Scientist: The target is bacterial uroporphyrinogen-III C-methyltransferase: MSKPVQLMRVYDAQPPFSSPTFLVDRLWPRGIAKSRLPGVVWLKDVAPGHELRRWFHANPVQWETFVGMYRAELSQHTEWRPLVALLRQPQPITLLYGSRDTERNHAMVLRDFLMEQVALSECE

The starting nanobody is: QVQLQESGGGLVQAGGSLRLSCAASGSDFSKSWMGWYRQAPGKQREFVAISTPDVTGYAGSVKGRFTISRDNAKNTVYLQMNSLEPEDTAVYYCNVVRGSRGYWGQGTQVTVSA

The two are predicted to dock like this:
């Protein structure tokens, strides 16, 4: 049973990758050589902006505020739209992220946002 | 409407090479994501390669053997396939993504004989 969006910490990722795989961090993960991620597409522009990233680092307990701010950023630009196009295919995609928190990270927010956009296509 | 024209498929012996082309009609696709997928008989379509304007990505099964490239002046994406194996036999589909909308070619057959 495959999920349409698979989330994985970049530090746990082990090639080979069978699905389209995207690193969704604004900054390249510390300690990861690019050769460790063969075939991965770095999509830094879908990640939280620099100010929001730094704000959340300073305010990690304010999760719901972060979610709202990041979703507002995503609504203001279109860099994520190709991921929606891919998710309309039966092939899953994988999002890699660097955060240590596997339950409260920006990749989860992005996944939920993308799936919401996929669902909206039925109304158009 | 976007129209995609694929070419370059055919029959080749194992170890051989083929180059697939996919030309997109219409407006400038320099910002589009372009890619290749393949479907073997009785199997689901699987990812092969993708090119954003800046970065390329590959399935692990083809990394090092296949190379995706693009020519933005011709609105064309290519797949150079080297060291072909019988397991690469499939219909190969060109994919172009523009905005949140995807477009597909009708496919080109690649057959790799032992």
């Amino acid at each position: 049973m495959s999920k349409p969006v698979q989330l994985m910490r970049v530090y746990d990722a082990q090639p080979p990758f069978s699905s389209p795989t995207f690193l969704v961090d604004r900054l390249w993960p510390r300690g990861i050589a690019k050769s460790r991620l063969p075939g991965v597409v770095w999509l830094k522009d879908v990640a939280p902006g620099h100010e929001l990233r730094r704000w959340f680092h300073a305010n990690p307990v304010q999760w719901e505020t972060f979610v709202g701010m990041y979703r507002a950023e995503l609504s203001q630009h279109t860099e994520w739209r190709p991921l929606v196009a891919l998710l309309r295919q039966p092939q899953p995609i994988t999002l890699l992220y660097g955060s240590r928190d596997t339950e409260r990270n920006h990749a989860m927010v992005l996944r939920d946002f993308l799936m919401e956009q996929v669902a909206l296509s039925e109304c158009e | 409407q976007v129209q995609l024209q694929e070419s370059g498929g055919g029959l080749v012996q194992a170890g051989g090479s083929l180059r697939l082309s996919c030309a997109a009609s219409g407006s400038d696709f320099s910002k589009s994501w372009m890619g290749w997928y393949r479907q073997a008989p009785g199997k689901q379509r699987e990812f092969v390669a993708i090119s954003t304007p800046d970065v390329t990505g590959y399935a692990g099964s083809v990394k090092g053997r296949f190379t995706i490239s693009r020519d933005n002046a011709k609105n064309t994406v290519y797949l150079q396939m080297n060291s072909l194996e019988p397991e690469d036999t499939a219909v190969y589909y060109c994919n172009v993504v523009r905005g949140s909308r995807g477009y597909w070619g009708q496919g080109t057959q690649v057959t790799v004989s032992a």

Colleague: Every structure and binding outcome we discuss is computed rather than measured.

Scientist: Numbering each chain sequentially, what happens on changing the binder's glycine 57 to serine, in CDR2?

Colleague: Predicted binding is reduced, so the starting design remains the baseline. Gly57 only grazes the target's Gly39 and Val41. Serine rests against Gly39 and hydrogen bonds to its backbone, but binder Tyr58 loses its own backbone bond to that residue, and binder Lys63 leaves target Pro38. The new bond seems to come at the expense of its neighbors' fit.

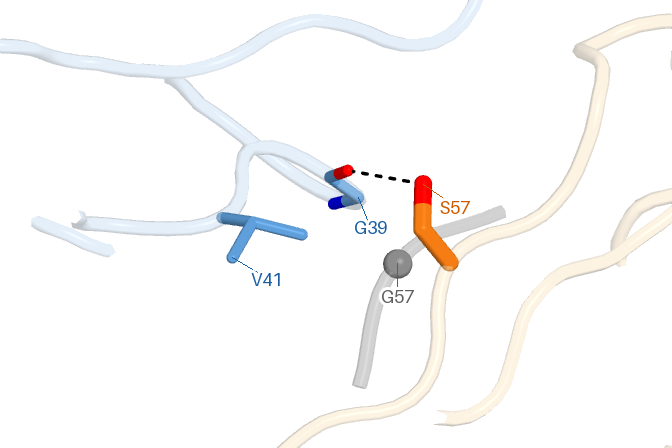
Glycine 57 to serine, with the old residue in gray, the new side chain in orange, and target Gly39 and Val41 in blue. Dashes in these pictures mark polar contacts in a single prediction; the text goes by what most predictions agree on, which may be fewer bonds.

Scientist: What about tryptophan 33 to leucine in CDR1, together with valine 97 to tyrosine in CDR3?

Colleague: That mutant comes out far behind in the prediction. In the baseline, Trp33 covers a hydrophobic target patch made of Phe22, Leu43, Pro82, Leu83 and Leu86, while Val97 meets target Pro82 and Ala85. The mutant cannot be placed reliably. Leucine may be too small, or tyrosine too large, but their effects cannot be separated.

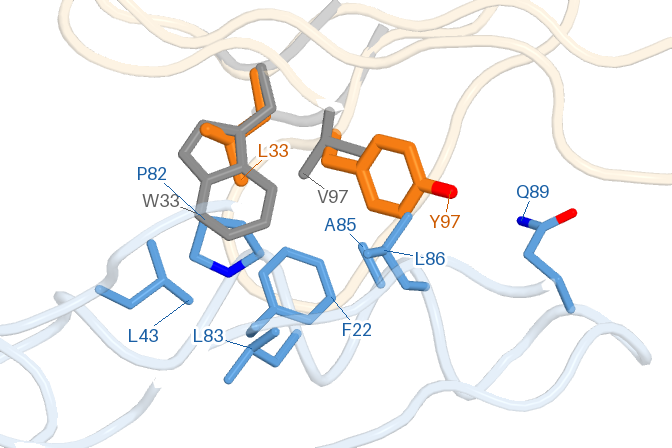
Tryptophan 33 to leucine and valine 97 to tyrosine, overlaid on the baseline pose near target Phe22, Leu43, Pro82, Ala85 and Leu86.

Scientist: And asparagine 95 to arginine, in the binder's CDR3?

Colleague: It is computed to be strongly unfavorable. Asn95 just brushes target Leu86, and with arginine no dependable binding arrangement emerges. A long, charged side chain may be hard to accommodate beside that hydrophobic helix surface.

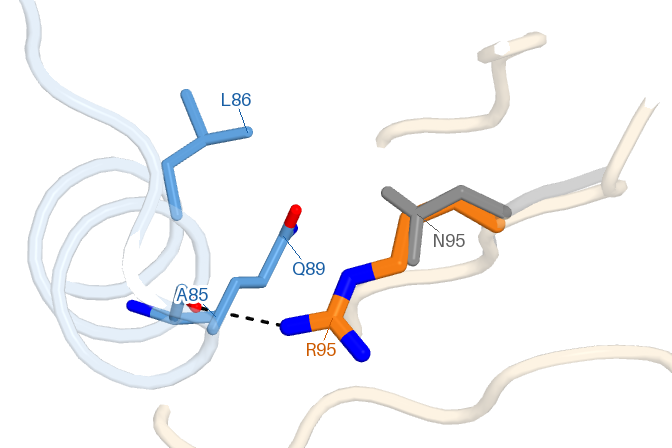
Asparagine 95 to arginine, with target Ala85, Leu86 and Gln89.

Scientist: How does asparagine 95 to tyrosine fare?

Colleague: It underperforms badly in silico. Where asparagine hardly reaches the target, tyrosine lies against Leu86 and Gln89 and hydrogen bonds to Gln89 and the Ala85 backbone. Those added target contacts look useful and do not explain the result.

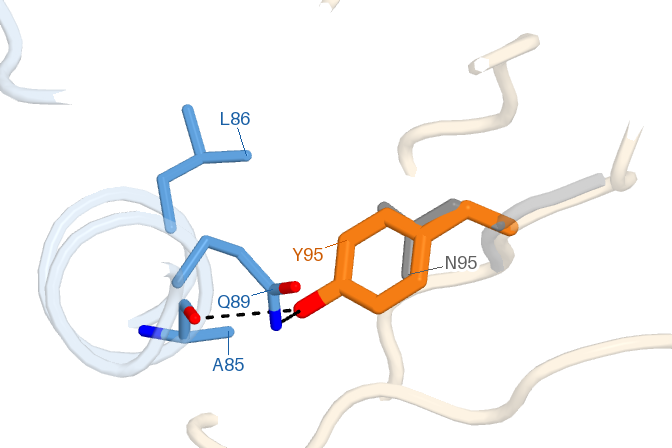
Asparagine 95 to tyrosine, beside target Ala85, Leu86 and Gln89.

Scientist: Further along CDR3, what does glycine 99 to methionine do?

Colleague: This mutant is expected to be a weaker binder. Gly99 skims the target's Arg81 and Pro82, whereas methionine finds no lasting partner. The loop may be giving up glycine's backbone freedom without burying the new hydrophobic side chain in return.

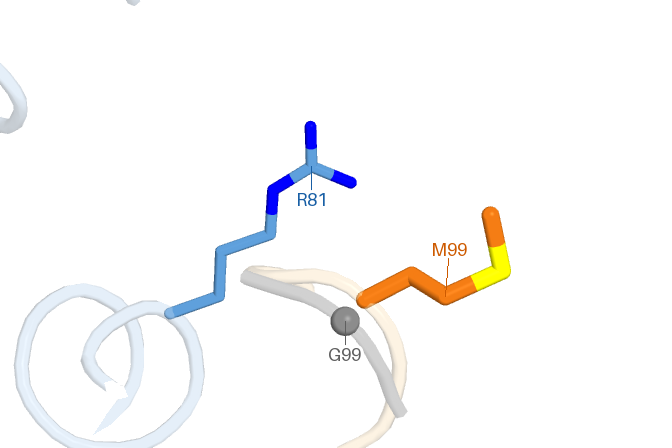
Glycine 99 to methionine, shown with target Arg81.

Scientist: Back in CDR2, what about glycine 57 to isoleucine?

Colleague: Predicted binding is sharply reduced. Glycine sits lightly against target Gly39 and Val41, and the mutant has no trustworthy pose from which to read contacts. My inference is that a bulky, branched side chain keeps CDR2 from approaching this target loop.

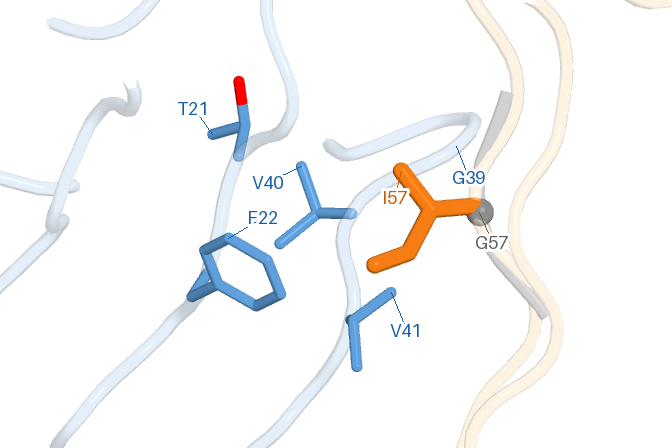
Glycine 57 to isoleucine, superimposed on the baseline pose near target Phe22, Gly39, Val40 and Val41.

Scientist: And glycine 57 to threonine?

Colleague: It also falls far behind in the prediction. Like serine, threonine contacts target Gly39 and bonds to its backbone. Binder Tyr37 and Asn95 gain hydrogen bonds to target Gln89, and binder Ile50 reaches target Pro20. However, the backbone bonds from binder Tyr58 to target Gly39 and from binder Gly60 to target Phe17 disappear, as does binder Phe47's contact with target Ser19. Together, the three replacements suggest that a side chain here disturbs the backbone pairing, especially one that branches close to the main chain.

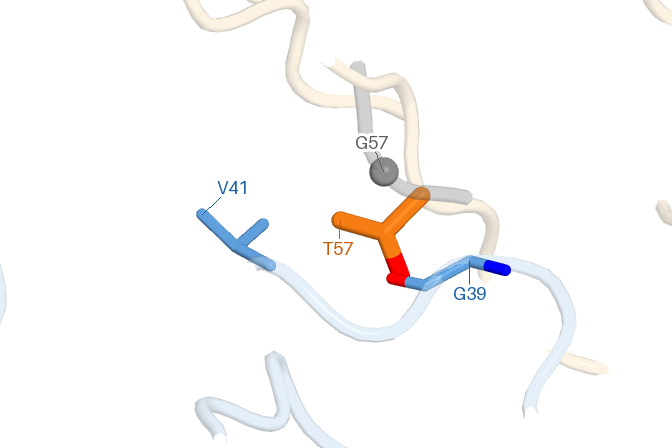
Glycine 57 to threonine, next to target Gly39 and Val41.

Scientist: What happens with serine 100 to glutamate plus glycine 102 to alanine, both in CDR3?

Colleague: The pair outperforms the starting design in silico and becomes the baseline. Ser100 offers a backbone hydrogen bond to target Arg88. The longer, negatively charged glutamate forms a salt bridge with target Arg81, lies along Arg81 and Val84, and hydrogen bonds to target Ser121. Ala102 stays peripheral, grazing target Ala85 as glycine does, and now Gln89. The contacts point toward glutamate, but neither replacement is tested alone.

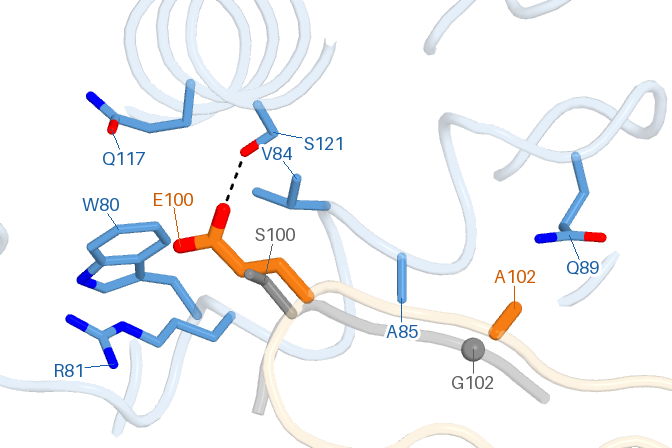
Serine 100 to glutamate and glycine 102 to alanine, with target Arg81, Val84, Ala85, Gln89 and Ser121.

Scientist: On this new baseline, how does asparagine 95 to arginine behave?

Colleague: Again it is computed to be highly unfavorable. Asn95 now has no persistent target contact, yet arginine still leaves the binder's placement uncertain. Given the tyrosine result, this position may simply tolerate large side chains poorly.

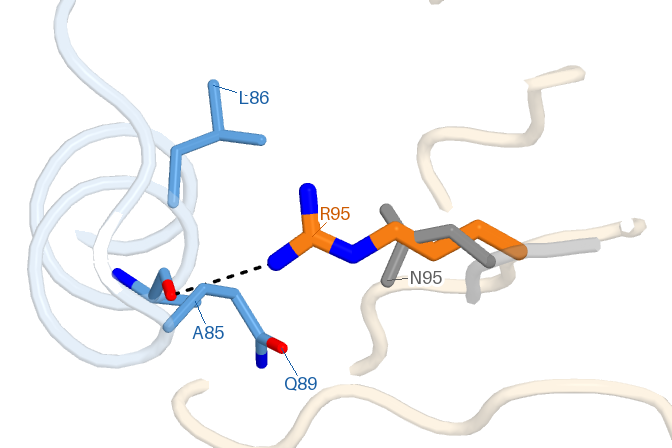
Asparagine 95 to arginine, near target Ala85, Leu86 and Gln89.

Scientist: What about the binder's tryptophan 33 to phenylalanine, with arginine 101 to tyrosine in CDR3?

Colleague: That is expected to be a much weaker binder, so neither replacement is kept. Trp33 spans the hydrophobic patch, while Arg101 only brushes target Ala85, Arg88 and Glu124. No convincing pose emerges for the mutant. I suspect that phenylalanine's smaller ring cannot cover the same surface, although tyrosine could contribute to the loss.

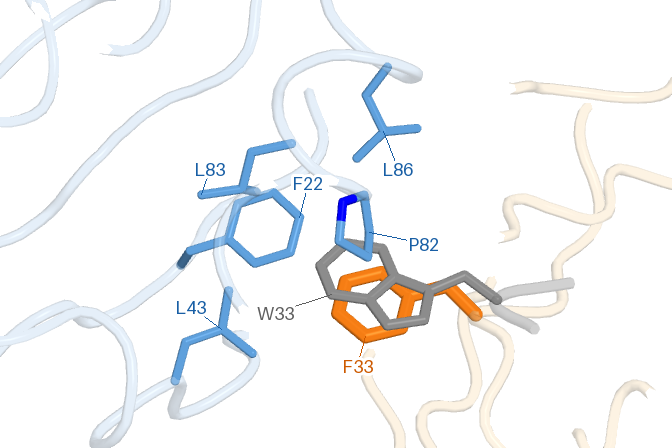
Tryptophan 33 to phenylalanine, among target Phe22, Leu43, Pro82, Leu83 and Leu86.

Scientist: And isoleucine 50 to leucine in CDR2, combined with glutamate 100 to tyrosine?

Colleague: The combination underperforms the baseline in silico. Position 50 shifts from target Leu86 to Phe22. Tyr100 lies against target Trp80, Arg81 and Val84 and hydrogen bonds to Arg81, but the salt bridge and the Ser121 bond are gone. Target Gln91 also trades a hydrogen bond with binder Phe47's backbone for contact with binder Tyr37. Losing the charge pair is a plausible cause, but so is the altered packing at position 50.

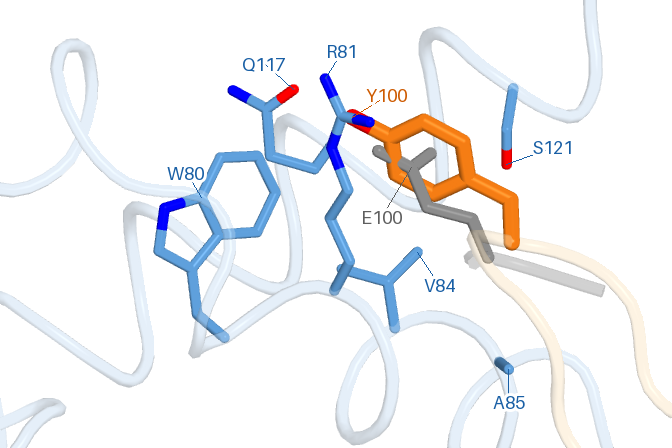
Glutamate 100 to tyrosine, with target Trp80, Arg81, Val84 and Ser121.

Scientist: What does the binder's valine 97 to leucine do?

Colleague: Predicted binding is improved, and this mutant becomes the baseline. Leucine keeps valine's contacts with target Pro82 and Ala85 and extends to Leu86. The extra carbon probably fills this nonpolar helix face more completely. Nearby, binder Trp33 loses contact with Leu86 in this model, and target Gln91 now touches and hydrogen bonds to binder Tyr37, giving up its bond to binder Phe47.

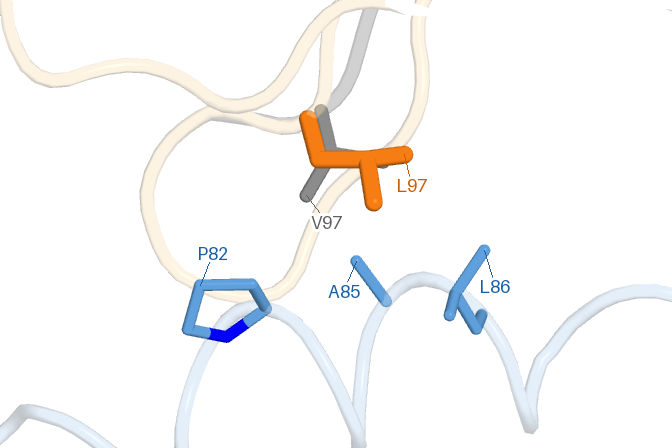
Valine 97 to leucine, alongside target Pro82, Ala85 and Leu86.

Scientist: How about tryptophan 33 to methionine with glycine 99 to leucine?

Colleague: That mutant comes out behind by a wide margin in the prediction. Met33 retains target Phe22 and Pro82 but loses Leu43 and Leu83. Leu99, like glycine, only skims target Arg81, Pro82 and Ala85. Binder Glu100 gains contact with target Trp80, while binder Tyr37 loses its bond to target Gln91. Reduced coverage of the patch would fit every Trp33 mutant, though each carries a second replacement.

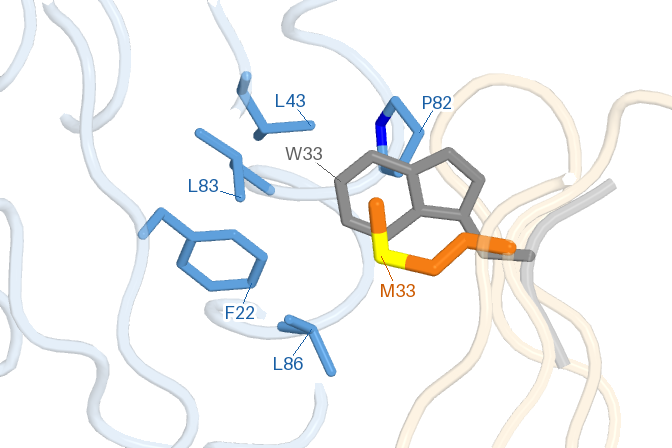
Tryptophan 33 to methionine, with target Phe22, Leu43, Pro82, Leu83 and Leu86.

Scientist: In CDR2, what happens with valine 55 to aspartate?

Colleague: It is computed to be favorable and joins the baseline. Aspartate preserves valine's contact with target Val41 and adds a hydrogen bond to the backbone of target Trp42. A carboxylate can accept a bond from a backbone amide, which valine's side chain cannot, and that likely accounts for the gain.

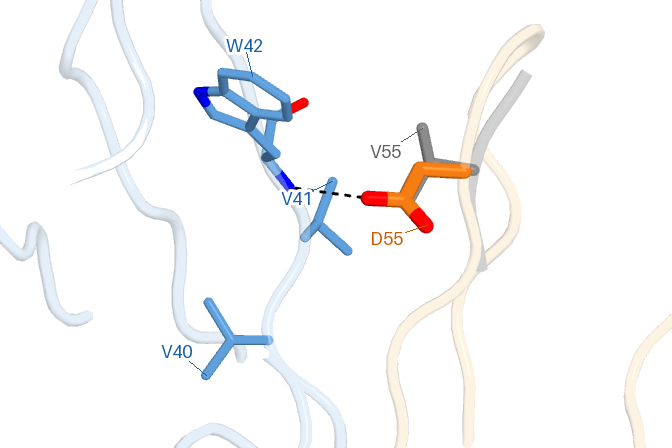
Valine 55 to aspartate, beside target Val40, Val41 and Trp42.

Scientist: And the binder's arginine 101 to lysine?

Colleague: Predicted binding is essentially unchanged, so arginine stays. Both side chains are positive, and both make only glancing contact with target Ala85 and Arg88, so there appears to be little to gain or lose.

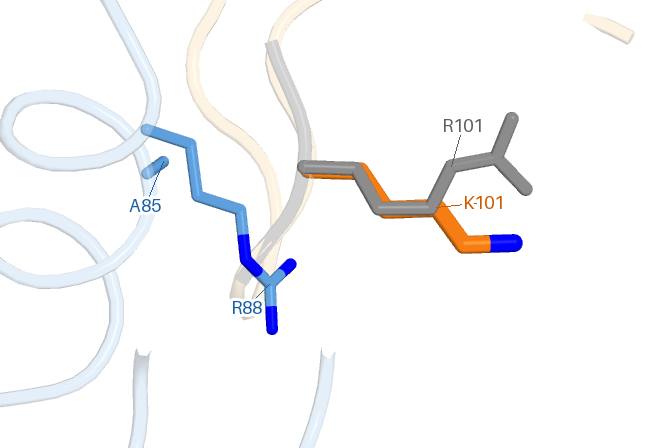
Arginine 101 to lysine, near target Ala85 and Arg88.

Scientist: What about reversing the charge, with arginine 101 to aspartate?

Colleague: It comes out about level in the prediction, and the baseline keeps arginine. Aspartate replaces those glancing contacts with a salt bridge to target Arg88, yet no clear benefit follows. Perhaps the pair is exposed enough that water competes for both charges.

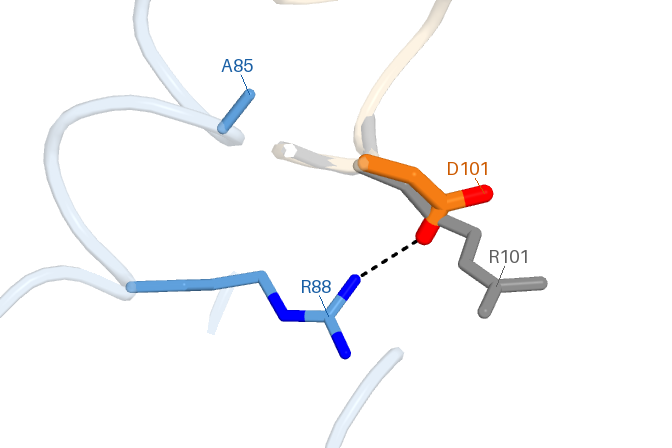
Arginine 101 to aspartate, with target Ala85 and Arg88.

Scientist: Which design is best overall?

Colleague: The one carrying valine 55 to aspartate, valine 97 to leucine, serine 100 to glutamate and glycine 102 to alanine. It is expected to be a much stronger binder than the starting design, and its interface is predicted with confidence.

Its sequence is: QVQLQESGGGLVQAGGSLRLSCAASGSDFSKSWMGWYRQAPGKQREFVAISTPDDTGYAGSVKGRFTISRDNAKNTVYLQMNSLEPEDTAVYYCNVLRGERAYWGQGTQVTVSA

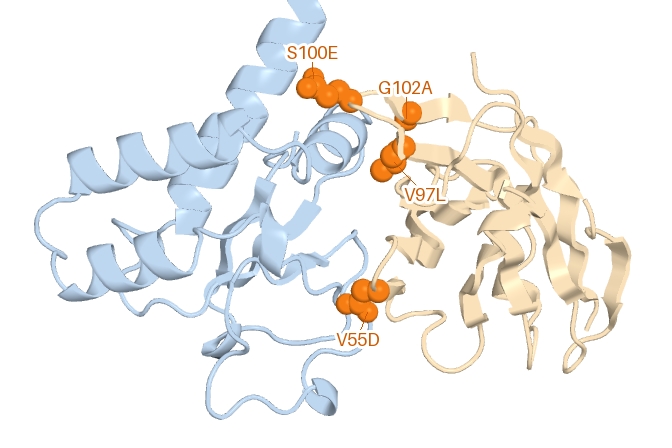
The whole final complex, with the target in pale blue, the binder in pale orange, and side chains that differ from the start as orange spheres.

Scientist: So what does this target want from a binder?

Colleague: The predictions favor a well-filled hydrophobic center. In the final model, binder Trp33 spreads its large aromatic ring over target Phe22, Leu43, Pro82 and Leu83, and again reaches Leu86. Aliphatic binder side chains complete the patch, with Ile50 against target Leu86 and Leu97 against target Pro82, Ala85 and Leu86.

Around that center, they favor acidic side chains with specific partners. Binder Asp55 bonds to the backbone of target Trp42, and binder Glu100 engages target Arg81 and Ser121 while its backbone bonds to Arg88. Negative charge is no general remedy: it makes little computed difference at binder position 101, and binder Asp54 sits close to target Asp45, a possible repulsion that remains untested.

They also favor keeping glycine at binder position 57, apparently to preserve the backbone bonds from binder Tyr58 and Gly60 to target Gly39 and Phe17. The binder's framework adds support, with Phe47 on target Ser19 and Pro20, Lys63 on target Pro38, and Trp104 on target Gln89.

The predictions argue against large residues at binder position 95, methionine at 99 and, with less certainty because those replacements come in pairs, smaller residues at 33 or tyrosine at 97 or 100. Extra contacts alone do not ensure better predicted binding, particularly when existing backbone bonds are lost along the way.